# Substitutions in a minibinder against a TransThyretin-Related family domain

The target is a TransThyretin-Related family domain from *Caenorhabditis elegans*.

Target sequence: MTSWTFNFSTFAFLLILPITEGTTKFEFHGQLFCEKDNFNYQITIYEDDIYIDDKISHLPSVLSSSPHLYSATAIDNWDGFWNNFYDLYMIVTHNCTSNGKNKILTVSLGQYPVKDGDISSERNIFVNNAGIDTGDVIA

Starting binder sequence: MLEDLIDSFFEIVEEYKKAGLDSDDDIKENAQDVARYASKFSKEDQETLKSLAVEKSKTGDKRAAKILIEELEKLIAQ

A model of the two together, with the target as the first chain:
């Protein structure tokens, strides 16, 4: 009864097109497991999408030192009803390799709600010789 | 720490499957990298790592788990 005052007469137009906006801020942190005392890496974060994955962060190259603690941030501004969850992954381009050449490692970050606010998650990743060979050199 | 290392191995295997790089030799190379990284751990931690690999084999890729466990057994025997 009270809920029907909520109520089709006033909000019927809005119920057809509910539009919300907000900002989700991500922070992924942890340790990269690398046997070398120093190595370079670069992290790019993507949202997995049916058509084209969206790059939501492209972080600068890092010269990492043991114990290889990292922090990777991303910000996504969203509008509305298209997605209820993020499916995220990161691409780690790194030279923690026996031959010093770069490899590209894809790490699934999982699903996260689309909500206004901050999301923090710990991800410890083994990178030693991990990933697919590439010709690119980290800057 | 040790569990994260095992979890990373299985995530790497899943990535390699998507790329068609999931032969026994490809998986073995990654397992050998894990074992080499773990060579600096105490024997107690190496045994714990093996036990975690056995536990994860129940819900993960059993072929990859067998390969990893074999490499960890070689490490422990040293």
């Amino acid at each position: 009864m009270t809920s029907w005052t909520f109520n089709f007469s006033t909000f019927a137009f809005l119920l057809i097109l509910p539009i919300t906006e907000g900002t989700t801020k991500f922070e992924f942190h942890g340790q990269l497991f690398c046997e070398k005392d120093n190595f370079n890496y670069q992290i790019t974060i993507y949202e997995d999408d049916i058509y084209i994955d969206d790059k939501i962060s492209h972080l600068p190259s890092v010269l990492s030192s043991s114990p290889h603690l990292y922090s990777a941030t991303a910000i996504d501004n969203w509008d509305g009803f298209w997605n209820n969850f993020y499916d995220l992954y990161m691409i780690v381009t790194h030279n923690c390799t026996s031959n010093g050449k770069n490899k590209i490692l894809t790490v699934s970050l999982g699903q996260y709600p689309v909500k206004d606010g901050d999301i923090s998650s710990e991800r410890n990743i083994f990178v030693n010789n991990a990933g697919i060979d590439t010709g690119d050199v980290i800057a | 720490m040790l569990e994260d290392l095992i979890d990373s191995f299985f995530e790497i295997v899943e990535e390699y499957k998507k790329a068609g790089l999931d032969s026994d030799d490809d998986i073995k190379e990654n397992a050998q990298d894990v074992a080499r990284y773990a060579s600096k751990f105490s024997k107690e931690d190496q045994e714990t790592l093996k036990s975690l690999a056995v536990e994860k084999s129940k819900t993960g890729d059993k072929r990859a788990a067998k390969i990893l466990i074999e490499e960890l057994e070689k490490l422990i025997a040293q």

All structures and changes in binding described here are computed predictions, not measurements.

## Trial 1: alanine in place of Tyr37

Binder Tyr37, on helix 2, lies against target Phe33, Cys34, Glu35 and Phe126. In the prediction, the alanine variant looks like a far worse binder than the starting design, which remains the baseline. It cannot be placed reliably on the target, probably because a methyl group cannot cover the surface the aromatic ring buried.

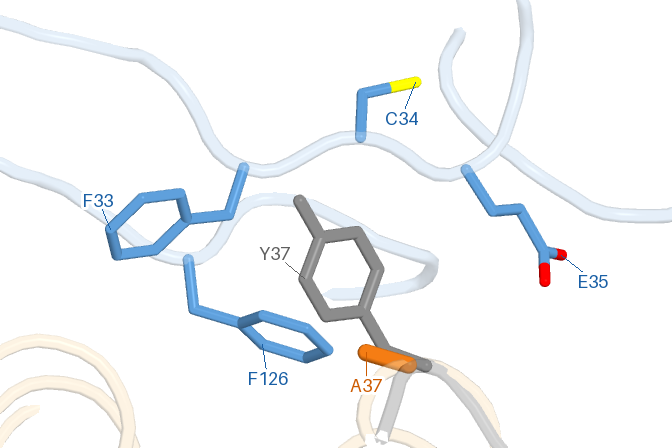
Alanine (orange) in place of Tyr37 (gray), overlaid on the baseline pose, with target Phe33, Cys34, Glu35 and Phe126 (blue). Dashes in these pictures mark polar contacts in a single prediction; a bond that most other predictions lack is treated as absent in the text.

## Trial 2: methionine in place of Arg36

Binder Arg36, on helix 2, forms a salt bridge with target Glu35. The methionine variant is predicted to lose a great deal of affinity, so arginine stays. No dependable binding mode emerges, suggesting that the charge pair, which neutral methionine cannot form, helps position the helix.

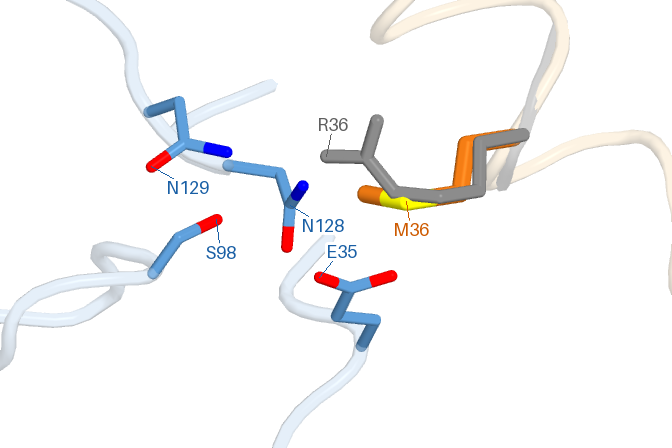
Methionine in place of Arg36, overlaid on the baseline pose, with target Glu35, Ser98, Asn128 and Asn129.

## Trial 3: isoleucine in place of Val34

Binder Val34, on helix 2, touches target Phe126. The predicted consequence of isoleucine is strengthened binding, and this variant becomes the baseline. The Phe126 contact persists, although binder Glu15 loses a hydrogen bond to target Thr106. Isoleucine keeps valine's β-branching and adds a carbon, which may fill the space beside the ring more snugly.

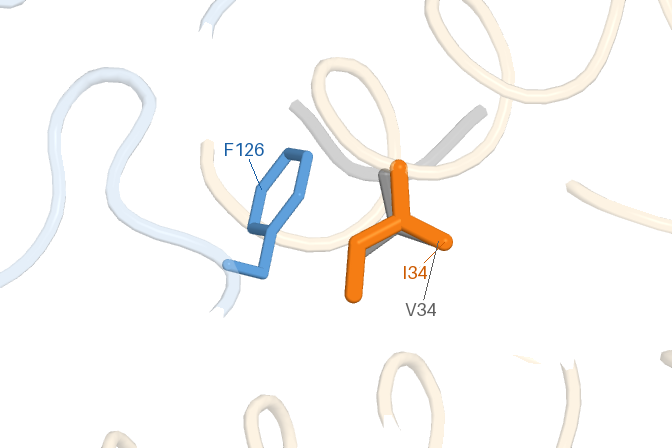
Isoleucine in place of Val34, with target Phe126.

## Trial 4: glutamate in place of Asp33

Binder Asp33, on helix 2, contacts target Phe126 and hydrogen-bonds to Asn129. Benchmarked against the baseline, the glutamate variant ranks lower for predicted binding and is dropped. It keeps those interactions, but its longer side chain brings a negative charge near target Glu35, where repulsion is likely.

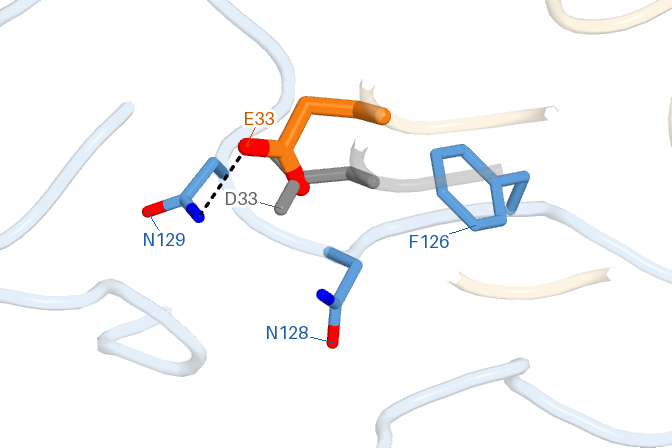
Glutamate in place of Asp33, with target Phe126, Asn128 and Asn129.

## Trial 5: asparagine in place of Glu15

Binder Glu15, on helix 1, touches target Thr106 and Ile132 and hydrogen-bonds to the Thr106 backbone. The modelled asparagine variant looks like a far better binder than the baseline, which it replaces. Asparagine keeps these contacts. Binder Ala19 now reaches target Ile132, while binder Tyr16 loses its hydrogen bond and packing with target Gly131. A short, neutral amide may suit the strand backbone because it can both donate and accept hydrogen bonds and costs less to bury than a carboxylate.

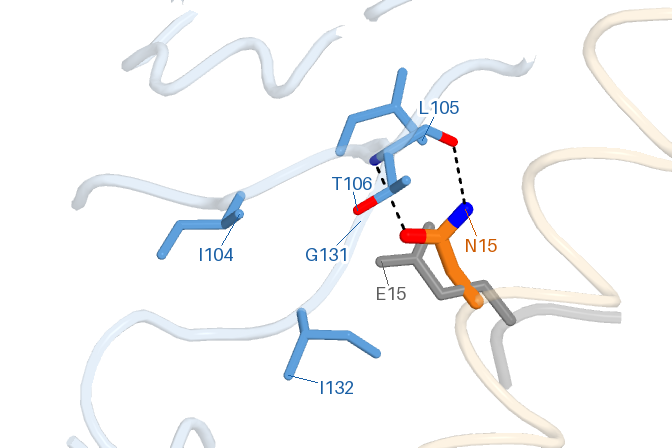
Asparagine in place of Glu15, with target Leu105, Thr106, Gly131 and Ile132.

## Trial 6: valine in place of Ser8

Binder Ser8, on helix 1, sits against target Phe126 and hydrogen-bonds to its backbone. The valine variant loses predicted affinity sharply and is discarded. Its position on the target is uncertain. Valine lacks the hydroxyl, and its branched side chain may also crowd this close approach to the backbone.

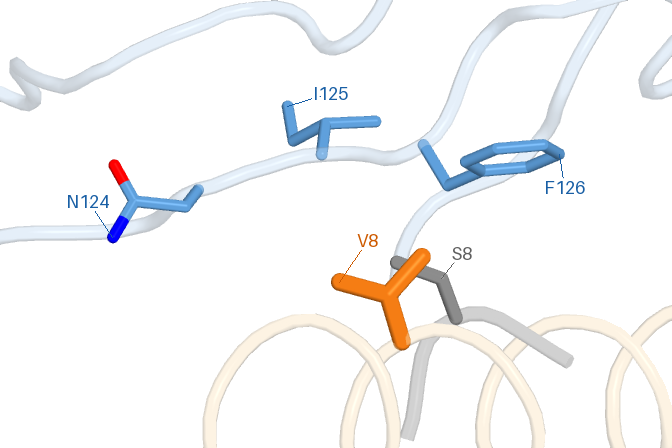
Valine in place of Ser8, with target Asn124, Ile125 and Phe126.

## Trial 7: glutamate in place of Asp4

Binder Asp4, on helix 1, touches and hydrogen-bonds to target Asn124. The computed consequence of glutamate is greatly weakened binding, so aspartate stays. Both interactions survive, leaving the loss unexplained by contacts, although a longer, more flexible side chain may be costlier to hold in position.

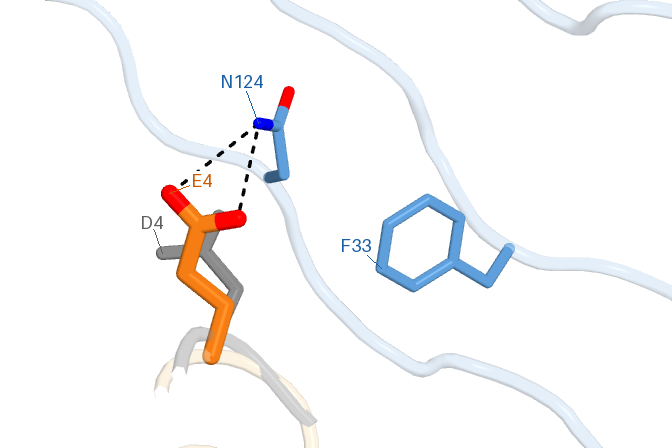
Glutamate in place of Asp4, with target Phe33 and Asn124.

## Trial 8: phenylalanine in place of Ile12

Binder Ile12, on helix 1, rests against target Ala130. The phenylalanine variant ranks below the baseline for predicted binding and is not kept. The ring retains that contact and also reaches target Leu105 and Phe126. Its bulk may strain the fit even as it touches more of the target.

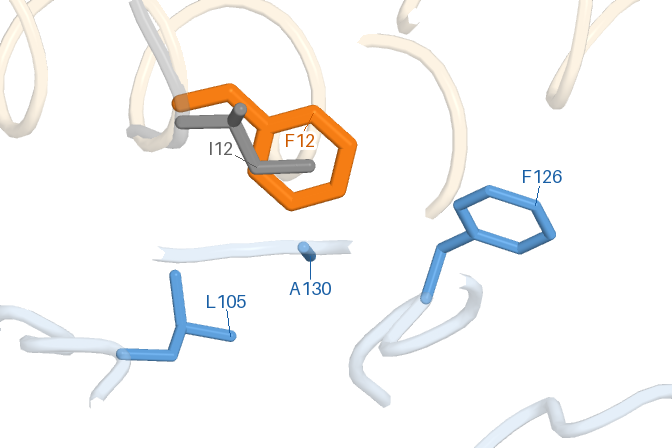
Phenylalanine in place of Ile12, with target Leu105, Phe126 and Ala130.

## Trial 9: valine in place of Asn30

Binder Asn30, on helix 2, only grazes target Asn129 and Ala130. As modelled, the valine variant looks like neither a better nor a worse binder, and the baseline is unchanged. Valine seems too short to make lasting contact with the target. Binder Asp4 meets target Phe33 and binder Tyr16 meets target Gly131, without evident benefit.

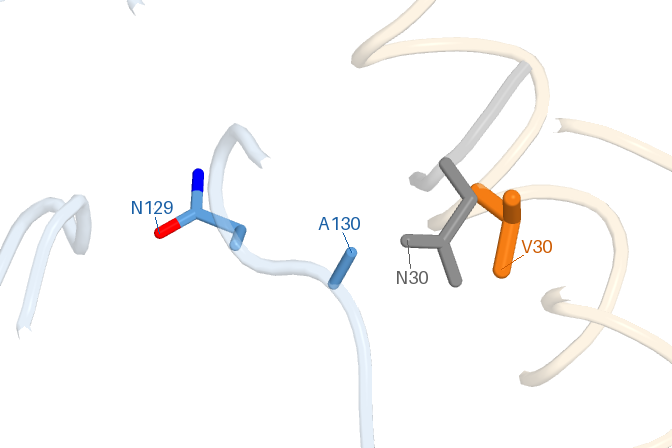
Valine in place of Asn30, with target Asn129 and Ala130.

## Trial 10: arginine in place of Ile34

Binder Ile34 lies against target Phe126. The arginine variant suffers a large loss of computed affinity and is dropped. Arginine still touches the ring, and some contacts form elsewhere, but binder Ser8 loses its hydrogen bond and packing with Phe126, and binder Asn15 no longer packs against target Thr106. Accommodating a long, charged side chain at this nonpolar site probably displaces helix 1.

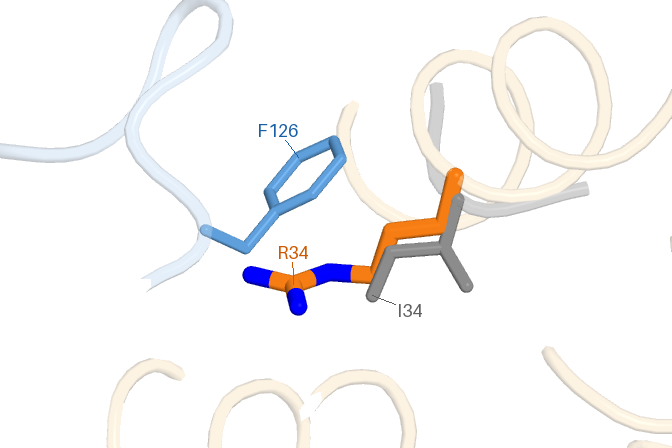
Arginine in place of Ile34, with target Phe126.

## Trial 11: leucine in place of Asn30

Binder Asn30 makes only marginal contact with target Asn129 and Ala130. Leucine results in stronger predicted binding and is carried into the baseline. It reaches target Phe126, while binder Asp4, Glu11 and Ile12 gain contacts with target Phe33, Val107 and Leu105, respectively. Longer than valine, leucine probably extends the nonpolar cover over Phe126.

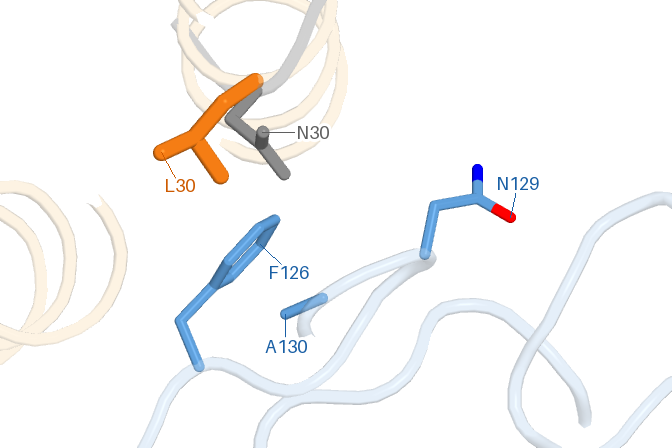
Leucine in place of Asn30, with target Phe126, Asn129 and Ala130.

## Trial 12: leucine in place of Ile34

Binder Ile34 now shares target Phe126 with binder Leu30. Compared with the baseline, the variant with leucine at 34 ranks lower for predicted binding, so isoleucine stays. The ring contact remains, and binder Ser8 gains a hydrogen bond to the target Asn124 backbone, but binder Asn15 loses target Leu105. Since the side chains are isomers, branching is the likely cause.

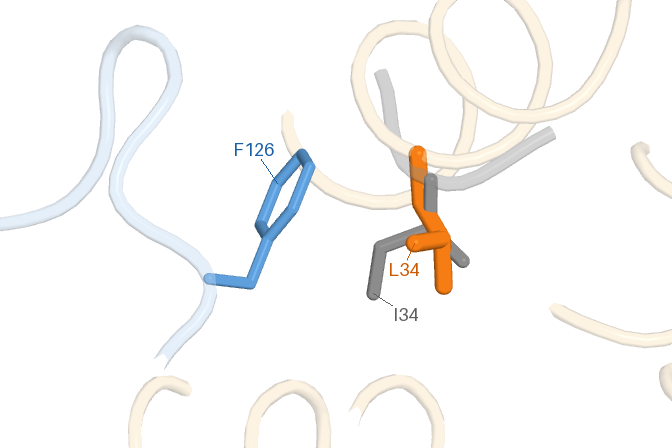
Leucine in place of Ile34, with target Phe126.

## Trial 13: aspartate in place of Asn15

Binder Asn15 contacts target Leu105 and Thr106 and hydrogen-bonds to the Thr106 backbone. The aspartate variant looks like a worse binder than the baseline in the prediction and is set aside. It keeps the Thr106 interactions but not Leu105. Binder Ile12 loses target Ala130, while binder Asp33 gains a hydrogen bond to target Asn128. With size almost unchanged, negative charge is the probable liability, consistent with the comparison to glutamate.

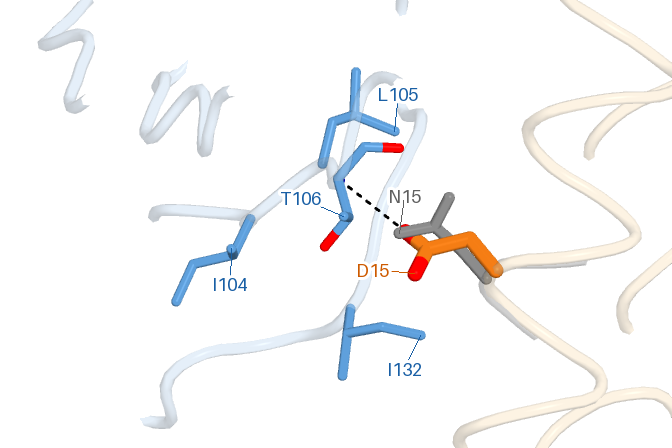
Aspartate in place of Asn15, with target Ile104, Leu105, Thr106 and Ile132.

## Trial 14: tryptophan in place of Ile34

Binder Ile34 offers target Phe126 a compact aliphatic surface. The tryptophan variant is expected to lose much of its affinity and is discarded. Tryptophan touches Phe126, but binder Leu30 no longer does. Binder Asp4 also loses target Phe33, and binder Tyr16 its hydrogen bond to the target Gly131 backbone. The large indole likely pushes the surfaces out of register.

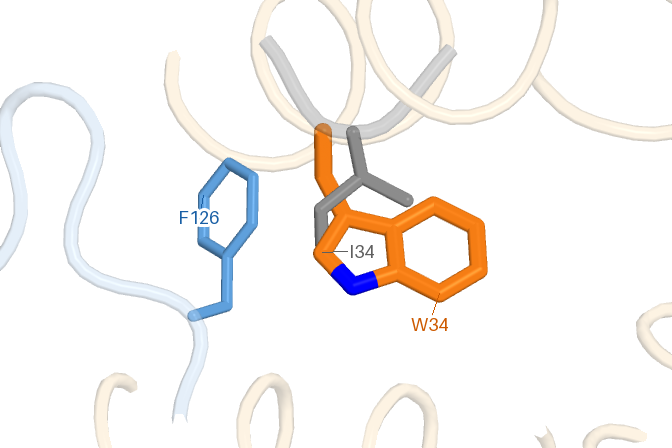
Tryptophan in place of Ile34, with target Phe126.

## Trial 15: tyrosine in place of Lys50

Binder Lys50, on helix 3, has no persistent contact with the target. The predicted consequence of tyrosine is preserved binding, and the baseline retains lysine. Tyrosine finds no stable partner either, presumably because this position lies away from the interface.

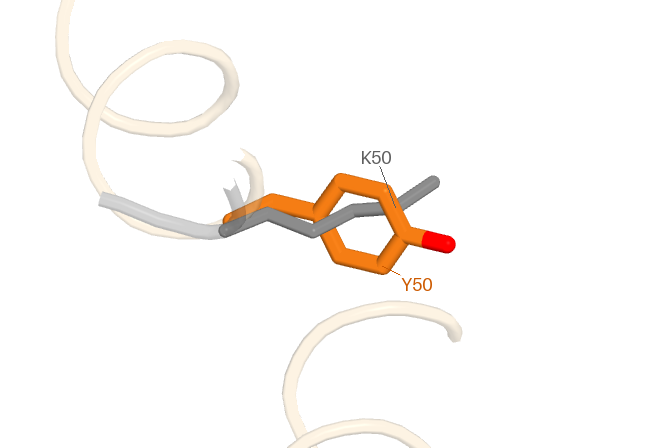
Tyrosine in place of Lys50, with no target residue near enough to draw.

## Trial 16: lysine in place of Leu30

Binder Leu30 leans on target Phe126. Benchmarked against the baseline, the lysine variant ranks far lower for computed binding and is dropped. Lysine exchanges the ring contact for a hydrogen bond to the target Asn129 backbone. Binder Ile12 and Asn15 lose target Leu105, and binder Leu21 loses target Ile132. The new polar bond apparently cannot repay the lost hydrophobic packing.

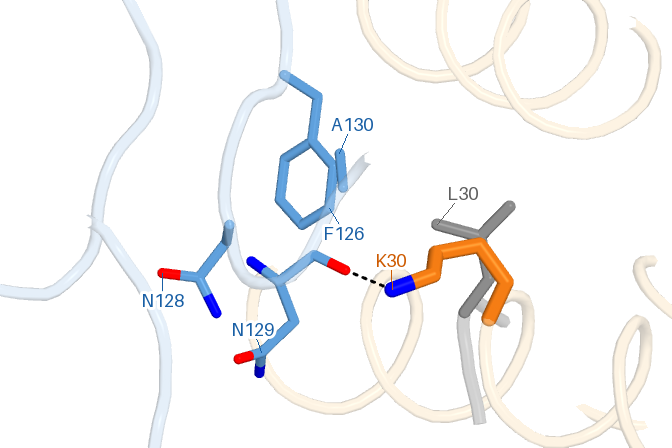
Lysine in place of Leu30, with target Phe126, Asn128, Asn129 and Ala130.

## Trial 17: serine in place of Asn15

Binder Asn15 spans target Leu105 and Thr106, hydrogen-bonding to the latter's backbone. The modelled serine variant looks like a worse binder than the baseline, so asparagine stays. Serine merely brushes Thr106 and seems too short to hold the strand. Binder Glu11, Ile12 and Tyr16 lose target Val107, Ala130 and Ile132, respectively, although binder Ser8 gains a hydrogen bond to the target Asn124 backbone.

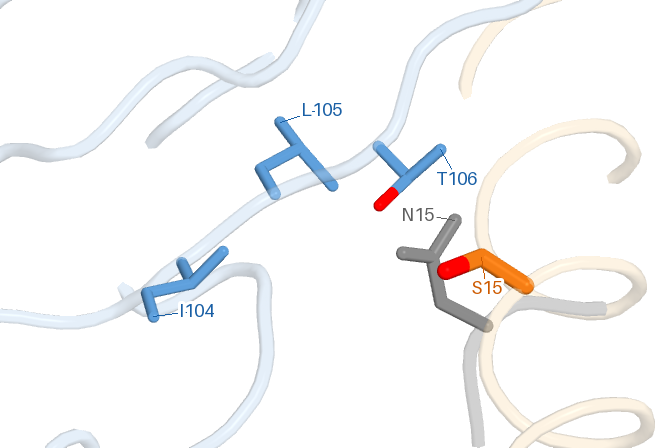
Serine in place of Asn15, with target Ile104, Leu105 and Thr106.

## Trial 18: isoleucine in place of Leu5

Binder Leu5, on helix 1, contacts target Phe33 and Phe126. The isoleucine variant roughly keeps its predicted affinity, and the baseline retains leucine. Isoleucine touches only Phe33, and binder Leu30 also loses target Phe126. The contacts do not explain why these losses are tolerated.

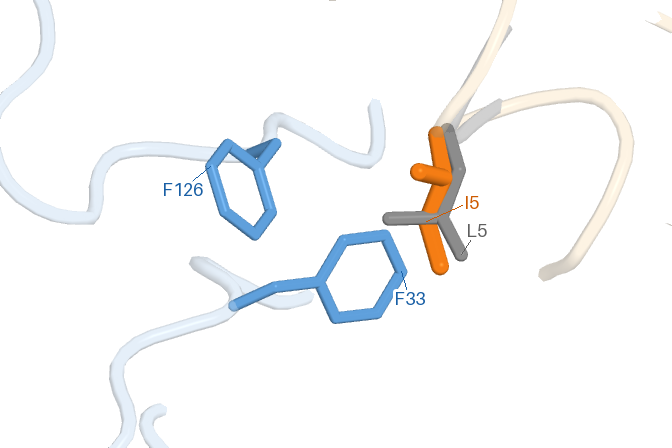
Isoleucine in place of Leu5, with target Phe33 and Phe126.

## Trial 19: glutamine in place of Asp4

Binder Asp4 touches target Phe33 and Asn124 and hydrogen-bonds to the latter. The expected consequence of glutamine is weakened binding, and the substitution is not kept. Glutamine retains the Asn124 interactions and adds a hydrogen bond to its backbone, but loses Phe33. Glutamate and glutamine are both a methylene longer than aspartate, which points to length as their shared drawback.

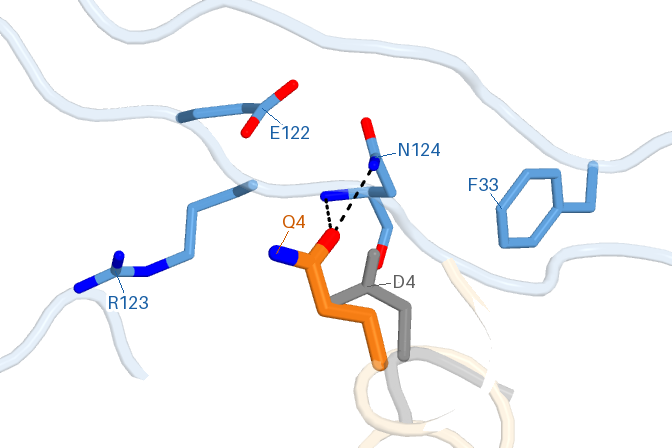
Glutamine in place of Asp4, with target Phe33, Glu122, Arg123 and Asn124.

## Final design

The best design carries isoleucine in place of Val34, asparagine in place of Glu15 and leucine in place of Asn30. It is predicted to bind far better than the starting design, with a confidently modelled interface.

Final binder sequence: MLEDLIDSFFEIVENYKKAGLDSDDDIKELAQDIARYASKFSKEDQETLKSLAVEKSKTGDKRAAKILIEELEKLIAQ

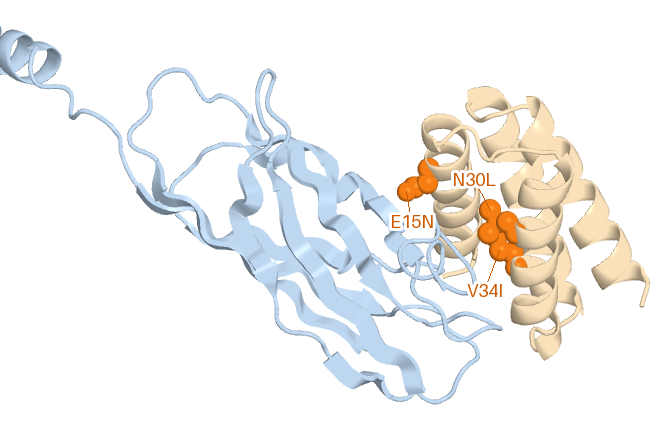
The final complex, with the target in pale blue, the binder in pale orange and the substituted side chains as orange spheres.

## What the target wants from a binder

The predictions favor a closely fitted nonpolar surface around target Phe126 and Phe33. On the binder, this means tyrosine at 37, β-branched isoleucine at 34, leucine at 30, and leucine or isoleucine at 5. Nearby, binder Ile12 meets target Leu105 and Ala130, while binder Tyr16, Ala19 and Leu21, none of them varied, gather around target Ile132.

They also favor polar side chains of matched length and charge. Binder Asp4 pairs with target Asn124, binder Ser8 with the target Phe126 backbone, and neutral binder Asn15 with the target Thr106 backbone. On helix 2, binder Asp33 and Arg36 engage target Asn129 and Glu35, respectively.

The binder changes they disfavor are removing the ring at 37 or the charge at 36, valine at 8, longer side chains at 4 or 33, and an acidic or very short residue at 15. Positive charge at 30 or 34, leucine at 34 and aromatic bulk at 12 or 34 also weaken predicted binding, even where new contacts form.